Engineer: This site on a copper(I)-binding protein from Thermomonas mixes methionines and other nonpolar side chains with positive charges and glycine- and proline-rich loops. How does a 66-residue minibinder cover the greasy parts while accommodating the charges and the backbone?

The target is: MDKSNGSKTWAGMGRLAAGGLALALALPALAGGKPAVQVQEAWMRATPPGAKVAGGFMTLVNPTAQDDRLLRVDSPEAARVELHETRSEGGVMRMRALPDGLVVPAHGQVQLKPGSYHLMFIQPRRALEAEMQVPATLVFERAGAVPVTFQVRALGAR

The starting binder is: MEEEEFDSDDAYELIFFAEFQLDNGLFSKEDFLDEYRYVVRLFRKFGDPEIEYLLAKLYNRWRALQ

Structure prediction before any mutation:
């Protein structure tokens, strides 16, 4: 009885390519592993009394030669997260959703801050208080899933 | 209670977040008033007519839903 086949998927995959090329596996350069999009200064505002939503802010830096797009944000601490923009239109401040996401330009950055681009955490699982940490995952079109932790700041903090 | 440093961008954020909650039915009966009174207390000393207008508009929208 042959017991040499402990990895059947291995045997199926290890055909011709693996047999001749063990040396190729010895070459993997240590690629310097910065995330394709970097997240800086991720923070959230503490919730006012009665509030069922909370603002989230950060800076996204794209050092790559290709545009990227923040498609979605997920967090176990909120029912959902939406991406919004506040701006002046015809001299009137307005807020709108960005359902198609937010572009992070090649060799550039975008800042999410009060009065501009921001995240809205909808129905947080609990009221947010200063110094809490809120885990989230940013999902980019090119960079993929990037884990981040938002630091909750006092309602009037900068 | 504690001194807080707010500017007009903070006011727009908090007012629009409250408006979003009204538009999406996220407030219980008492939640709006709790948030509204807090936001009014933070920004009433600005004396900014646009912020005062937006706060009054927000309250009137809530009242119309009652």
């Amino acid at each position: 009885m042959d017991k040499s086949n402990g990895s059947k998927t291995w045997a199926g995959m290890g055909r011709l390519a693996a047999g001749g090329l063990a040396l190729a596996l010895a070459l993997p350069a240590l690629a310097g592993g910065k995330p394709a999009v970097q997240v800086q200064e991720a923070w959230m505002r503490a919730t006012p009394p009665g509030a069922k939503v909370a603002g989230g802010f950060m800076t996204l830096v794209n050092p790559t030669a290709q545009d990227d797009r923040l498609l979605r944000v997920d967090s176990p601490e909120a029912a959902r997260v939406e991406l919004h923009e506040t701006r002046s239109e015809g001299g009137v401040m307005r807020m709108r959703a960005l359902p198609d996401g937010l572009v992070v330009p090649a060799h550039g950055q975008v800042q999410l801050k009060p009065g501009s681009y921001h995240l809205m955490f909808i129905q947080p699982r609990r009221a947010l208080e200063a110094e809490m940490q809120v885990p989230a995952t940013l999902v980019f079109e090119r960079a993929g899933a990037v884990p981040v932790t938002f630091q909750v700041r006092a309602l009037g903090a900068r | 209670m504690e001194e807080e440093e707010f500017d007009s961008d903070d006011a727009y954020e908090l007012i629009f977040f409250a408006e979003f909650q009204l538009d999406n039915g996220l407030f219980s009966k008492e939640d709006f008033l709790d948030e509204y009174r807090y936001v009014v207390r933070l920004f009433r000393k600005f004396g900014d007519p646009e912020i005062e207008y937006l706060l009054a508009k927000l309250y009137n929208r809530w009242r119309a839903l009652q």

Analyst: The structures and binding effects here come from a prediction model, so they are presumably reasonable guesses, but none is measured. Each design is compared with the baseline, the best binder so far.

Engineer: Does Q21K/Y38L bring about stronger binding than the starting design?

Analyst: No, predicted binding weakens greatly. In the baseline, Q21 on the binder's first helix hydrogen-bonds to the backbone of target K52 and lies against K52 and V53. Y38, on the second helix, covers target P48, P49 and L155. The variant has no reliable pose. A lysine beside K52 may be repelled, but either swap could be responsible.

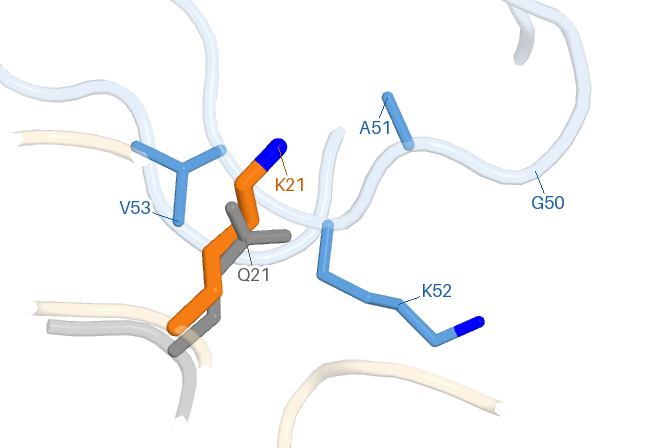
Q21K near target G50, A51, K52 and V53, with the old side chain gray, the new one orange and target residues blue. Each close-up shows one of several predicted models, with close polar atoms joined by dashes; a bond that most other predictions lack is treated as absent in the text.

Engineer: Is the D34I variant a stronger binder?

Analyst: No, it is predicted to be equivalent. Aspartate and isoleucine both rest on target P49 from the second helix, which suggests this contact needs no charge. Binder E4 and L26 each lose a contact, at no evident cost.

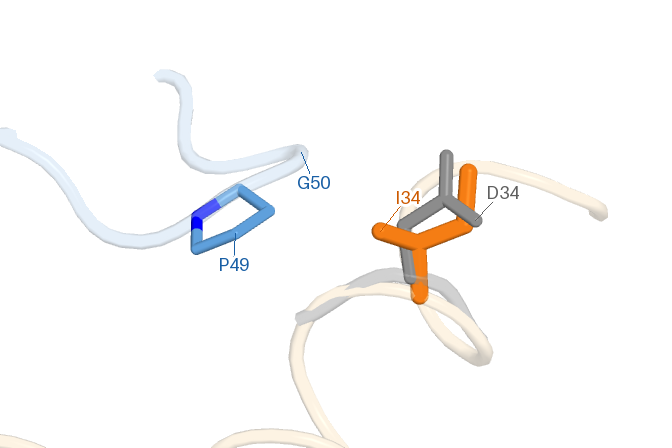
D34I beside target P49 and G50.

Engineer: True or false: Q21W would boost affinity.

Analyst: False; predicted affinity drops sharply. The model cannot place this variant with confidence. Tryptophan is probably too bulky for the spot where glutamine's slim amide reaches the backbone of target K52.

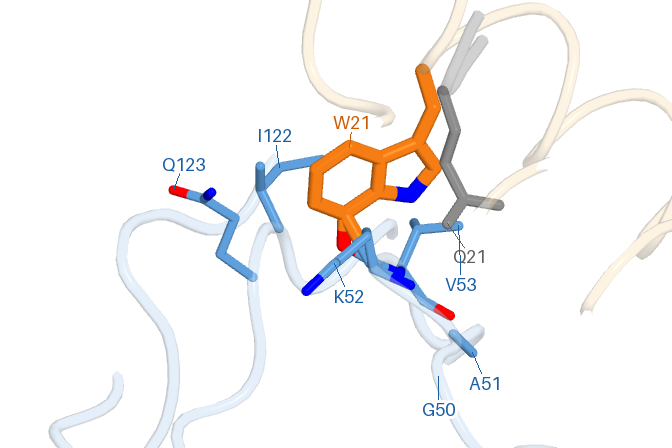
Q21W with target G50 to V53, I122 and Q123.

Engineer: State whether F20L is favourable or unfavourable for binding.

Analyst: Strongly unfavourable in the prediction. From the first helix, F20 spans target V53, H84, M95, M120 and I122, whereas leucine reaches only the two methionines. Being nonpolar seems insufficient here without the breadth of a ring.

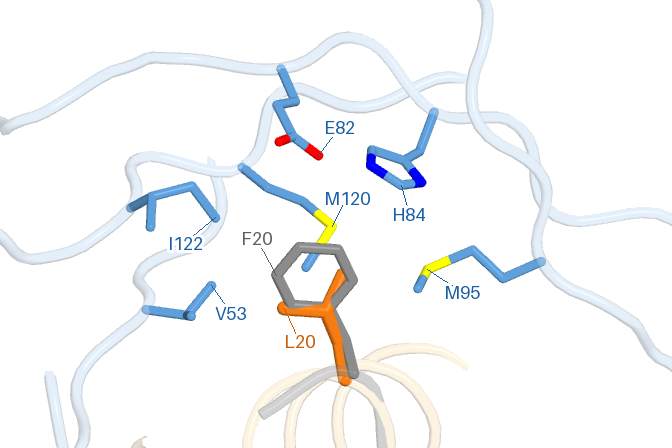
F20L among target V53, H84, M95, M120 and I122.

Engineer: How does E13K compare with the baseline in affinity?

Analyst: It is predicted to fall far short. E13, on the first helix, forms a salt bridge with target R45 and touches F57. With lysine, no dependable pose emerges, plausibly because an attraction to the arginine becomes a repulsion.

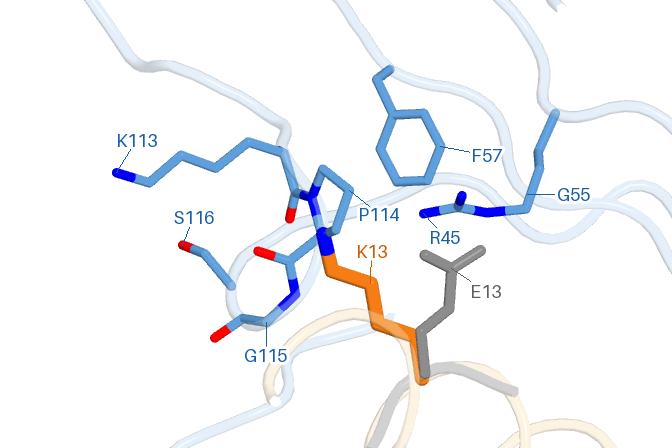
E13K laid onto the earlier design's pose, near target R45, G55, F57 and P114.

Engineer: How would you characterise the impact of F17N on the bound state?

Analyst: Its predicted stability is about unaltered. F17, on the first helix, touches target V53, A54, G55, M95, H118 and M120, while asparagine keeps only V53. The contacts don't explain why losing so much costs so little.

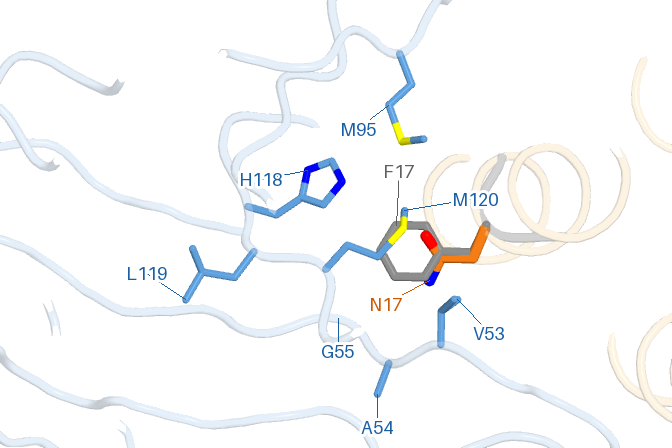
F17N facing target V53, A54, G55, M95, H118 and M120.

Engineer: Does L14Y/L26E strengthen binding?

Analyst: No, modelled binding becomes much weaker. L14, on the first helix, only grazes target R45, P48 and L155, and L26, in the following loop, lies against target K52 and Q123. The variant's placement is too uncertain to show new contacts. Crowding by tyrosine or loss of leucine's packing could be the cause.

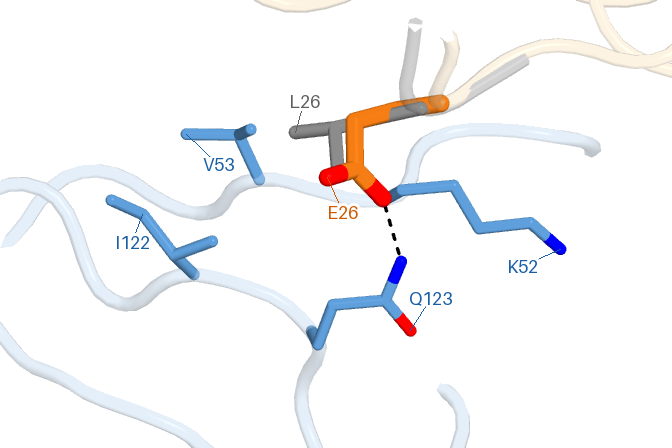
L26E near target K52, V53, I122 and Q123.

Engineer: Is the E13Q variant a stronger binder?

Analyst: No, the two are equivalent in the model. Glutamine replaces the salt bridge to target R45 with a hydrogen bond, keeps F57 and adds P114. A neutral partner apparently serves this arginine about as well as an acid.

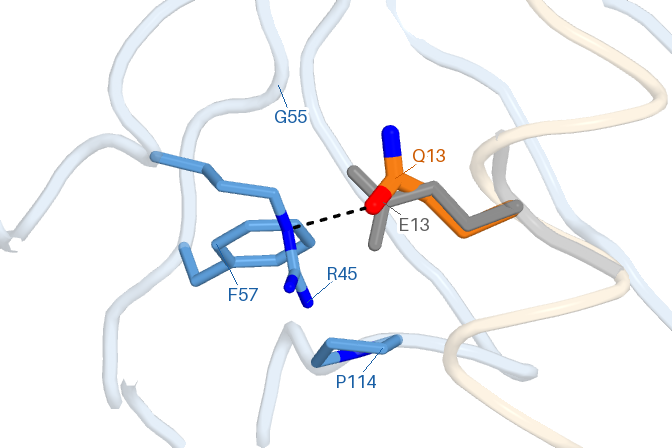
E13Q with target R45, G55, F57 and P114.

Engineer: True or false: D31Y would raise affinity.

Analyst: False; expected affinity goes down. D31, on the second helix, touches target G50 and forms a salt bridge with K52. Tyrosine keeps only G50, and binder D34 and E35 lose their contacts with target P49 and A51. The charge pair may hold this helix against the target loop.

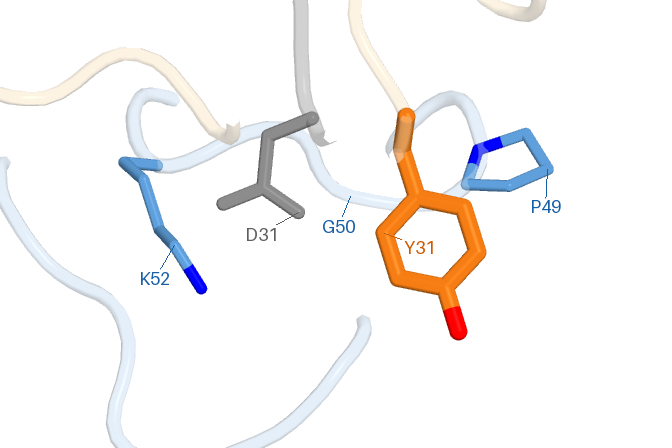
D31Y beside target P49, G50 and K52.

Engineer: Is E13Q/E50L favourable or unfavourable?

Analyst: Unfavourable, by the prediction. Q13 again hydrogen-bonds to target R45. Binder E50, on the third helix, brushes target G91 and M93, while leucine makes no lasting contact. Since E13Q alone is neutral, suspicion falls on E50L or the combination, though the contacts offer no clear reason.

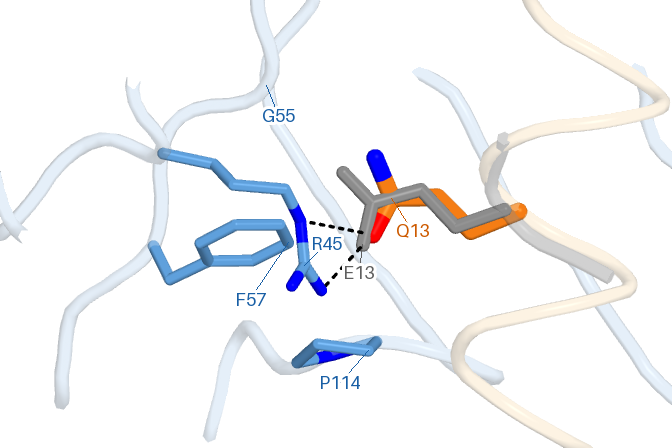
E13Q near target R45, G55, F57 and P114.

Engineer: How does D10I compare with the baseline in affinity?

Analyst: It is predicted to outperform it, and becomes the new baseline. D10, on the first helix, forms a salt bridge with target R45; isoleucine instead packs against R45 and G156. Arginine has a hydrocarbon stem as well as a charged tip, so nonpolar cover may pay while binder E13 supplies the countercharge. The gain comes despite lost contacts from binder E4 to target G156 and from E13 to target F57.

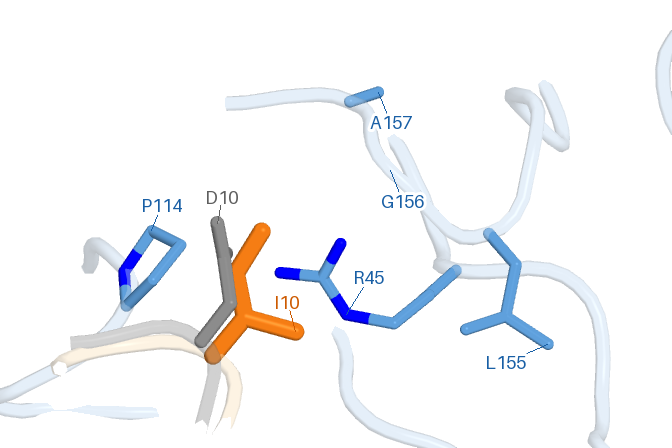
D10I with target R45, P114, L155, G156 and A157.

Engineer: What does F20Y do to the bound state?

Analyst: It leaves it about as stable in the model. Tyrosine retains the ring's contacts with target V53, H84, M120 and I122, and adds hydrogen bonds to R80 and E82. These may merely repay the cost of taking polar groups out of water.

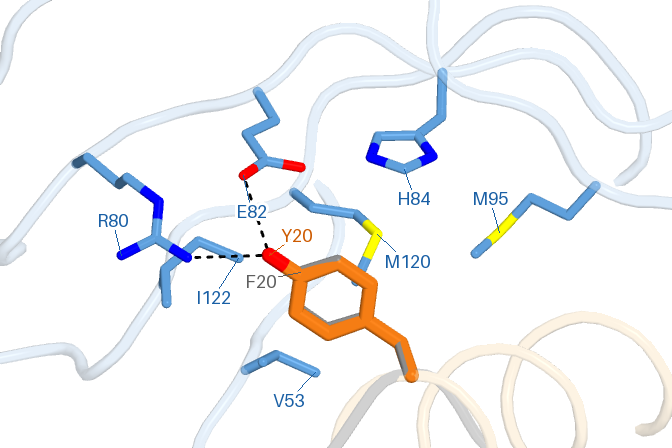
F20Y among target V53, R80, E82, H84, M120 and I122.

Engineer: Does E50N bring about stronger binding?

Analyst: No; predicted binding matches the baseline. Binder E50 has no persistent target contact in this baseline, and asparagine just skims target G91. A polar replacement so far out on the rim probably changes little.

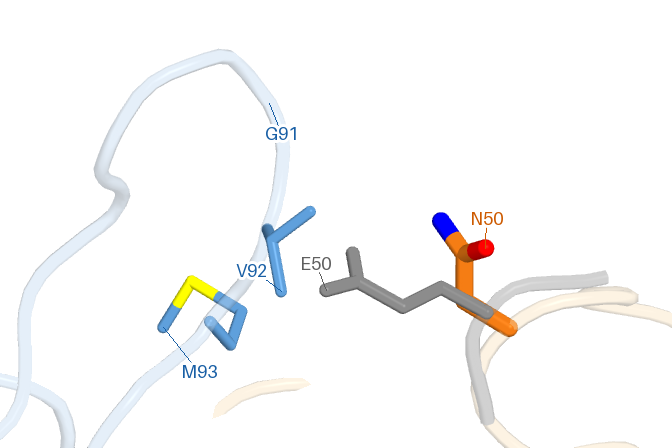
E50N near target G91, V92 and M93.

Engineer: Is the D31Q variant a stronger binder?

Analyst: No, it is predicted to be weaker. Glutamine loses the salt bridge to target K52 and scarcely reaches it or G50. Binder D34 and E35 also lose their packing against that loop, as with tyrosine. Both results suggest a need for aspartate's charge, and perhaps its short reach.

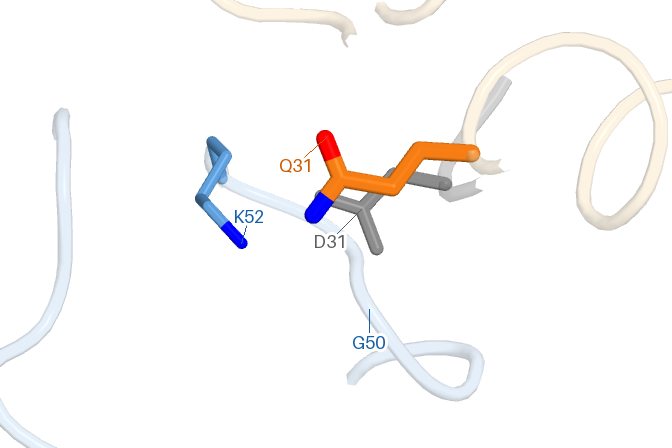
D31Q beside target G50 and K52.

Engineer: True or false: E5Q would boost affinity.

Analyst: False; computed affinity stays level. E5, in the binder's opening loop, now makes only a glancing contact with target G156, and glutamine has no consistent one. There seems to be little to lose here.

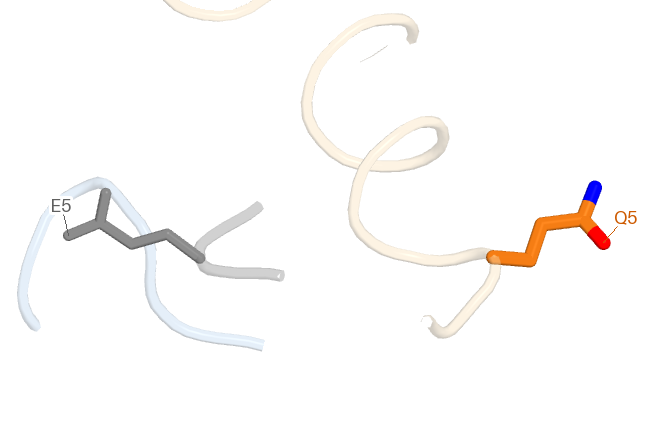
E5Q with the old binder laid onto the new pose and no target residue close enough to draw.

Engineer: State whether Y38M is favourable or unfavourable.

Analyst: Neither; it looks neutral in the prediction. Methionine keeps tyrosine's contacts with target P48 and L155 but gives up P49, and binder D34 and E35 lose some packing too. A flexible nonpolar chain appears to be an adequate substitute for this ring.

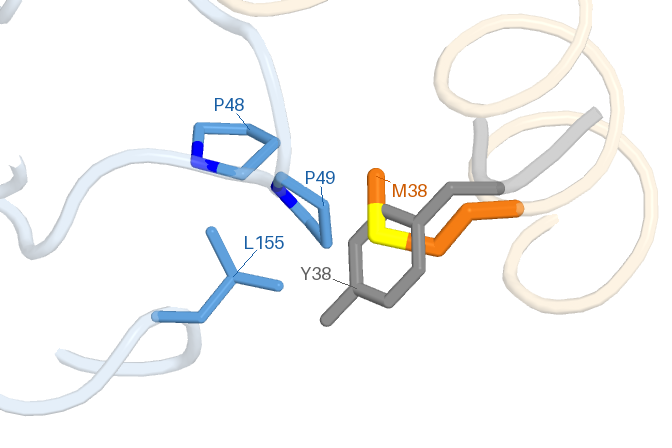
Y38M with target P48, P49 and L155.

Engineer: How does F27Y/E35L compare in affinity?

Analyst: It outperforms the baseline in the model, and both swaps carry forward. E35, on the second helix, touches target P48 and A51. Leucine keeps those, adds G50 and restores a backbone-to-backbone hydrogen bond with P49 seen in the starting design. Binder Q21 gains packing on target A51 and a hydrogen bond to the V53 backbone, and D31 gains packing on target K52.

Binder loop residue F27 hardly reaches target G50, and tyrosine makes no stable contact. Leucine plausibly suits this nonpolar stretch better than an acid, but neither swap appears alone, so the credit is unresolved.

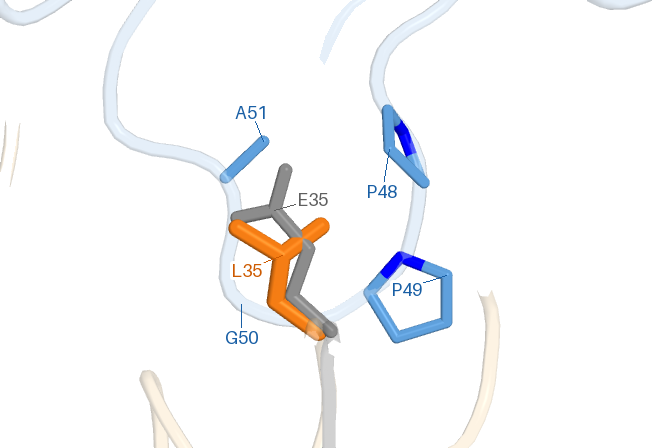
E35L against target P48, P49, G50 and A51.

Engineer: How would you characterise the impact of E13Y on the bound state?

Analyst: The modelled bound state is destabilised. Tyrosine still touches target R45 and gains a hydrogen bond to the G55 backbone, but the salt bridge is gone. Binder D9 loses target P114 and G115, and I10 loses R45. Since glutamine is tolerated in an earlier baseline, the ring's disturbance of its neighbours may matter more than the missing charge.

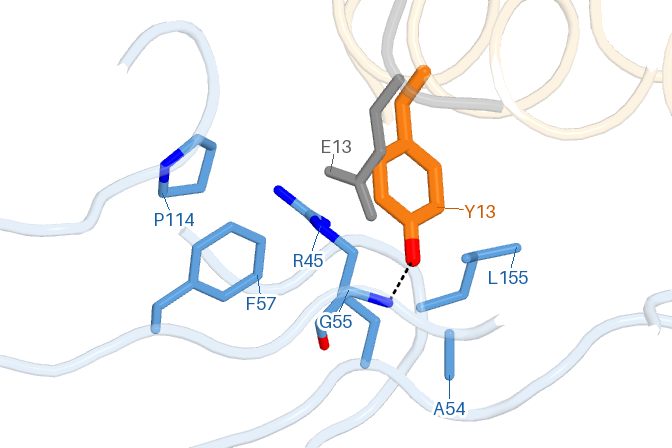
E13Y with target R45, A54, G55, F57 and P114.

Engineer: Does E13H/L14T bring about stronger binding?

Analyst: No, binding is expected to be far weaker. Histidine gives up target R45 for P114, H118 and a hydrogen bond to the G115 backbone. Threonine loses L14's contact with target P48. Binder D9 also loses its packing, and Q21 its bond to the target V53 backbone. Leaving R45 without a polar partner may hurt, but the two swaps cannot be separated.

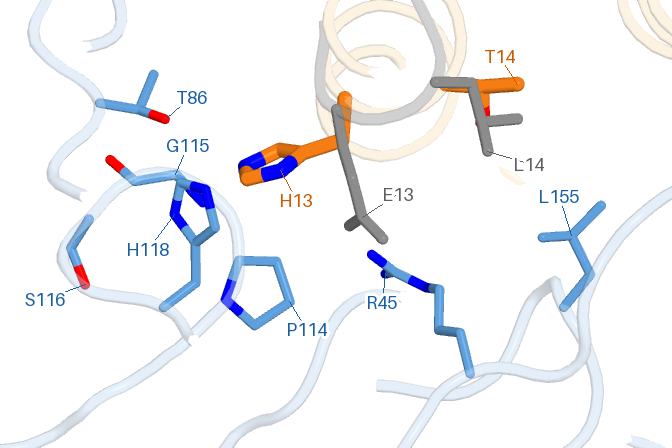
E13H/L14T near target R45, P114, G115, H118 and L155.

Engineer: Which design comes out best overall?

Analyst: The one carrying D10I/F27Y/E35L, which has a confidently modelled interface and is predicted to bind better than the start.

Its sequence is: MEEEEFDSDIAYELIFFAEFQLDNGLYSKEDFLDLYRYVVRLFRKFGDPEIEYLLAKLYNRWRALQ

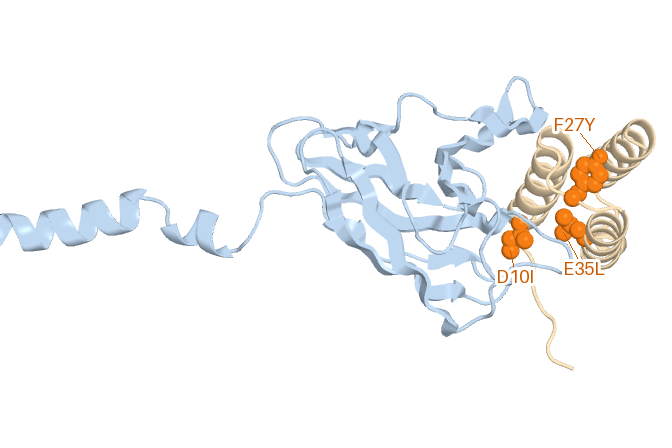
The final complex, with the target pale blue, the binder pale orange and the side chains that differ from the start as orange spheres.

Engineer: What does this target want from a binder?

Analyst: The predictions favour an aromatic ring at binder position 20, phenylalanine or tyrosine, over target V53, H84, M120 and I122. Binder F16 and F17 cover the neighbouring methionine-rich surface, although F16 is untested and F17 tolerates asparagine. Around target R45, they favour nonpolar isoleucine at binder position 10 and a slender polar partner, glutamate or glutamine, at 13.

Along the target stretch from P48 to V53, they favour binder Q21 for backbone hydrogen bonds, D31 for the salt bridge to K52, and tyrosine or methionine at 38. Leucine at 35 is favoured together with Y27. Binder positions 5 and 34 accept the swaps tried, and 50 accepts asparagine.

They argue against lysine or tyrosine at binder position 13, leucine at 20, tryptophan at 21 and giving up the acid at 31. Both designs that replace binder L14 also fare much worse, though each carries a second swap.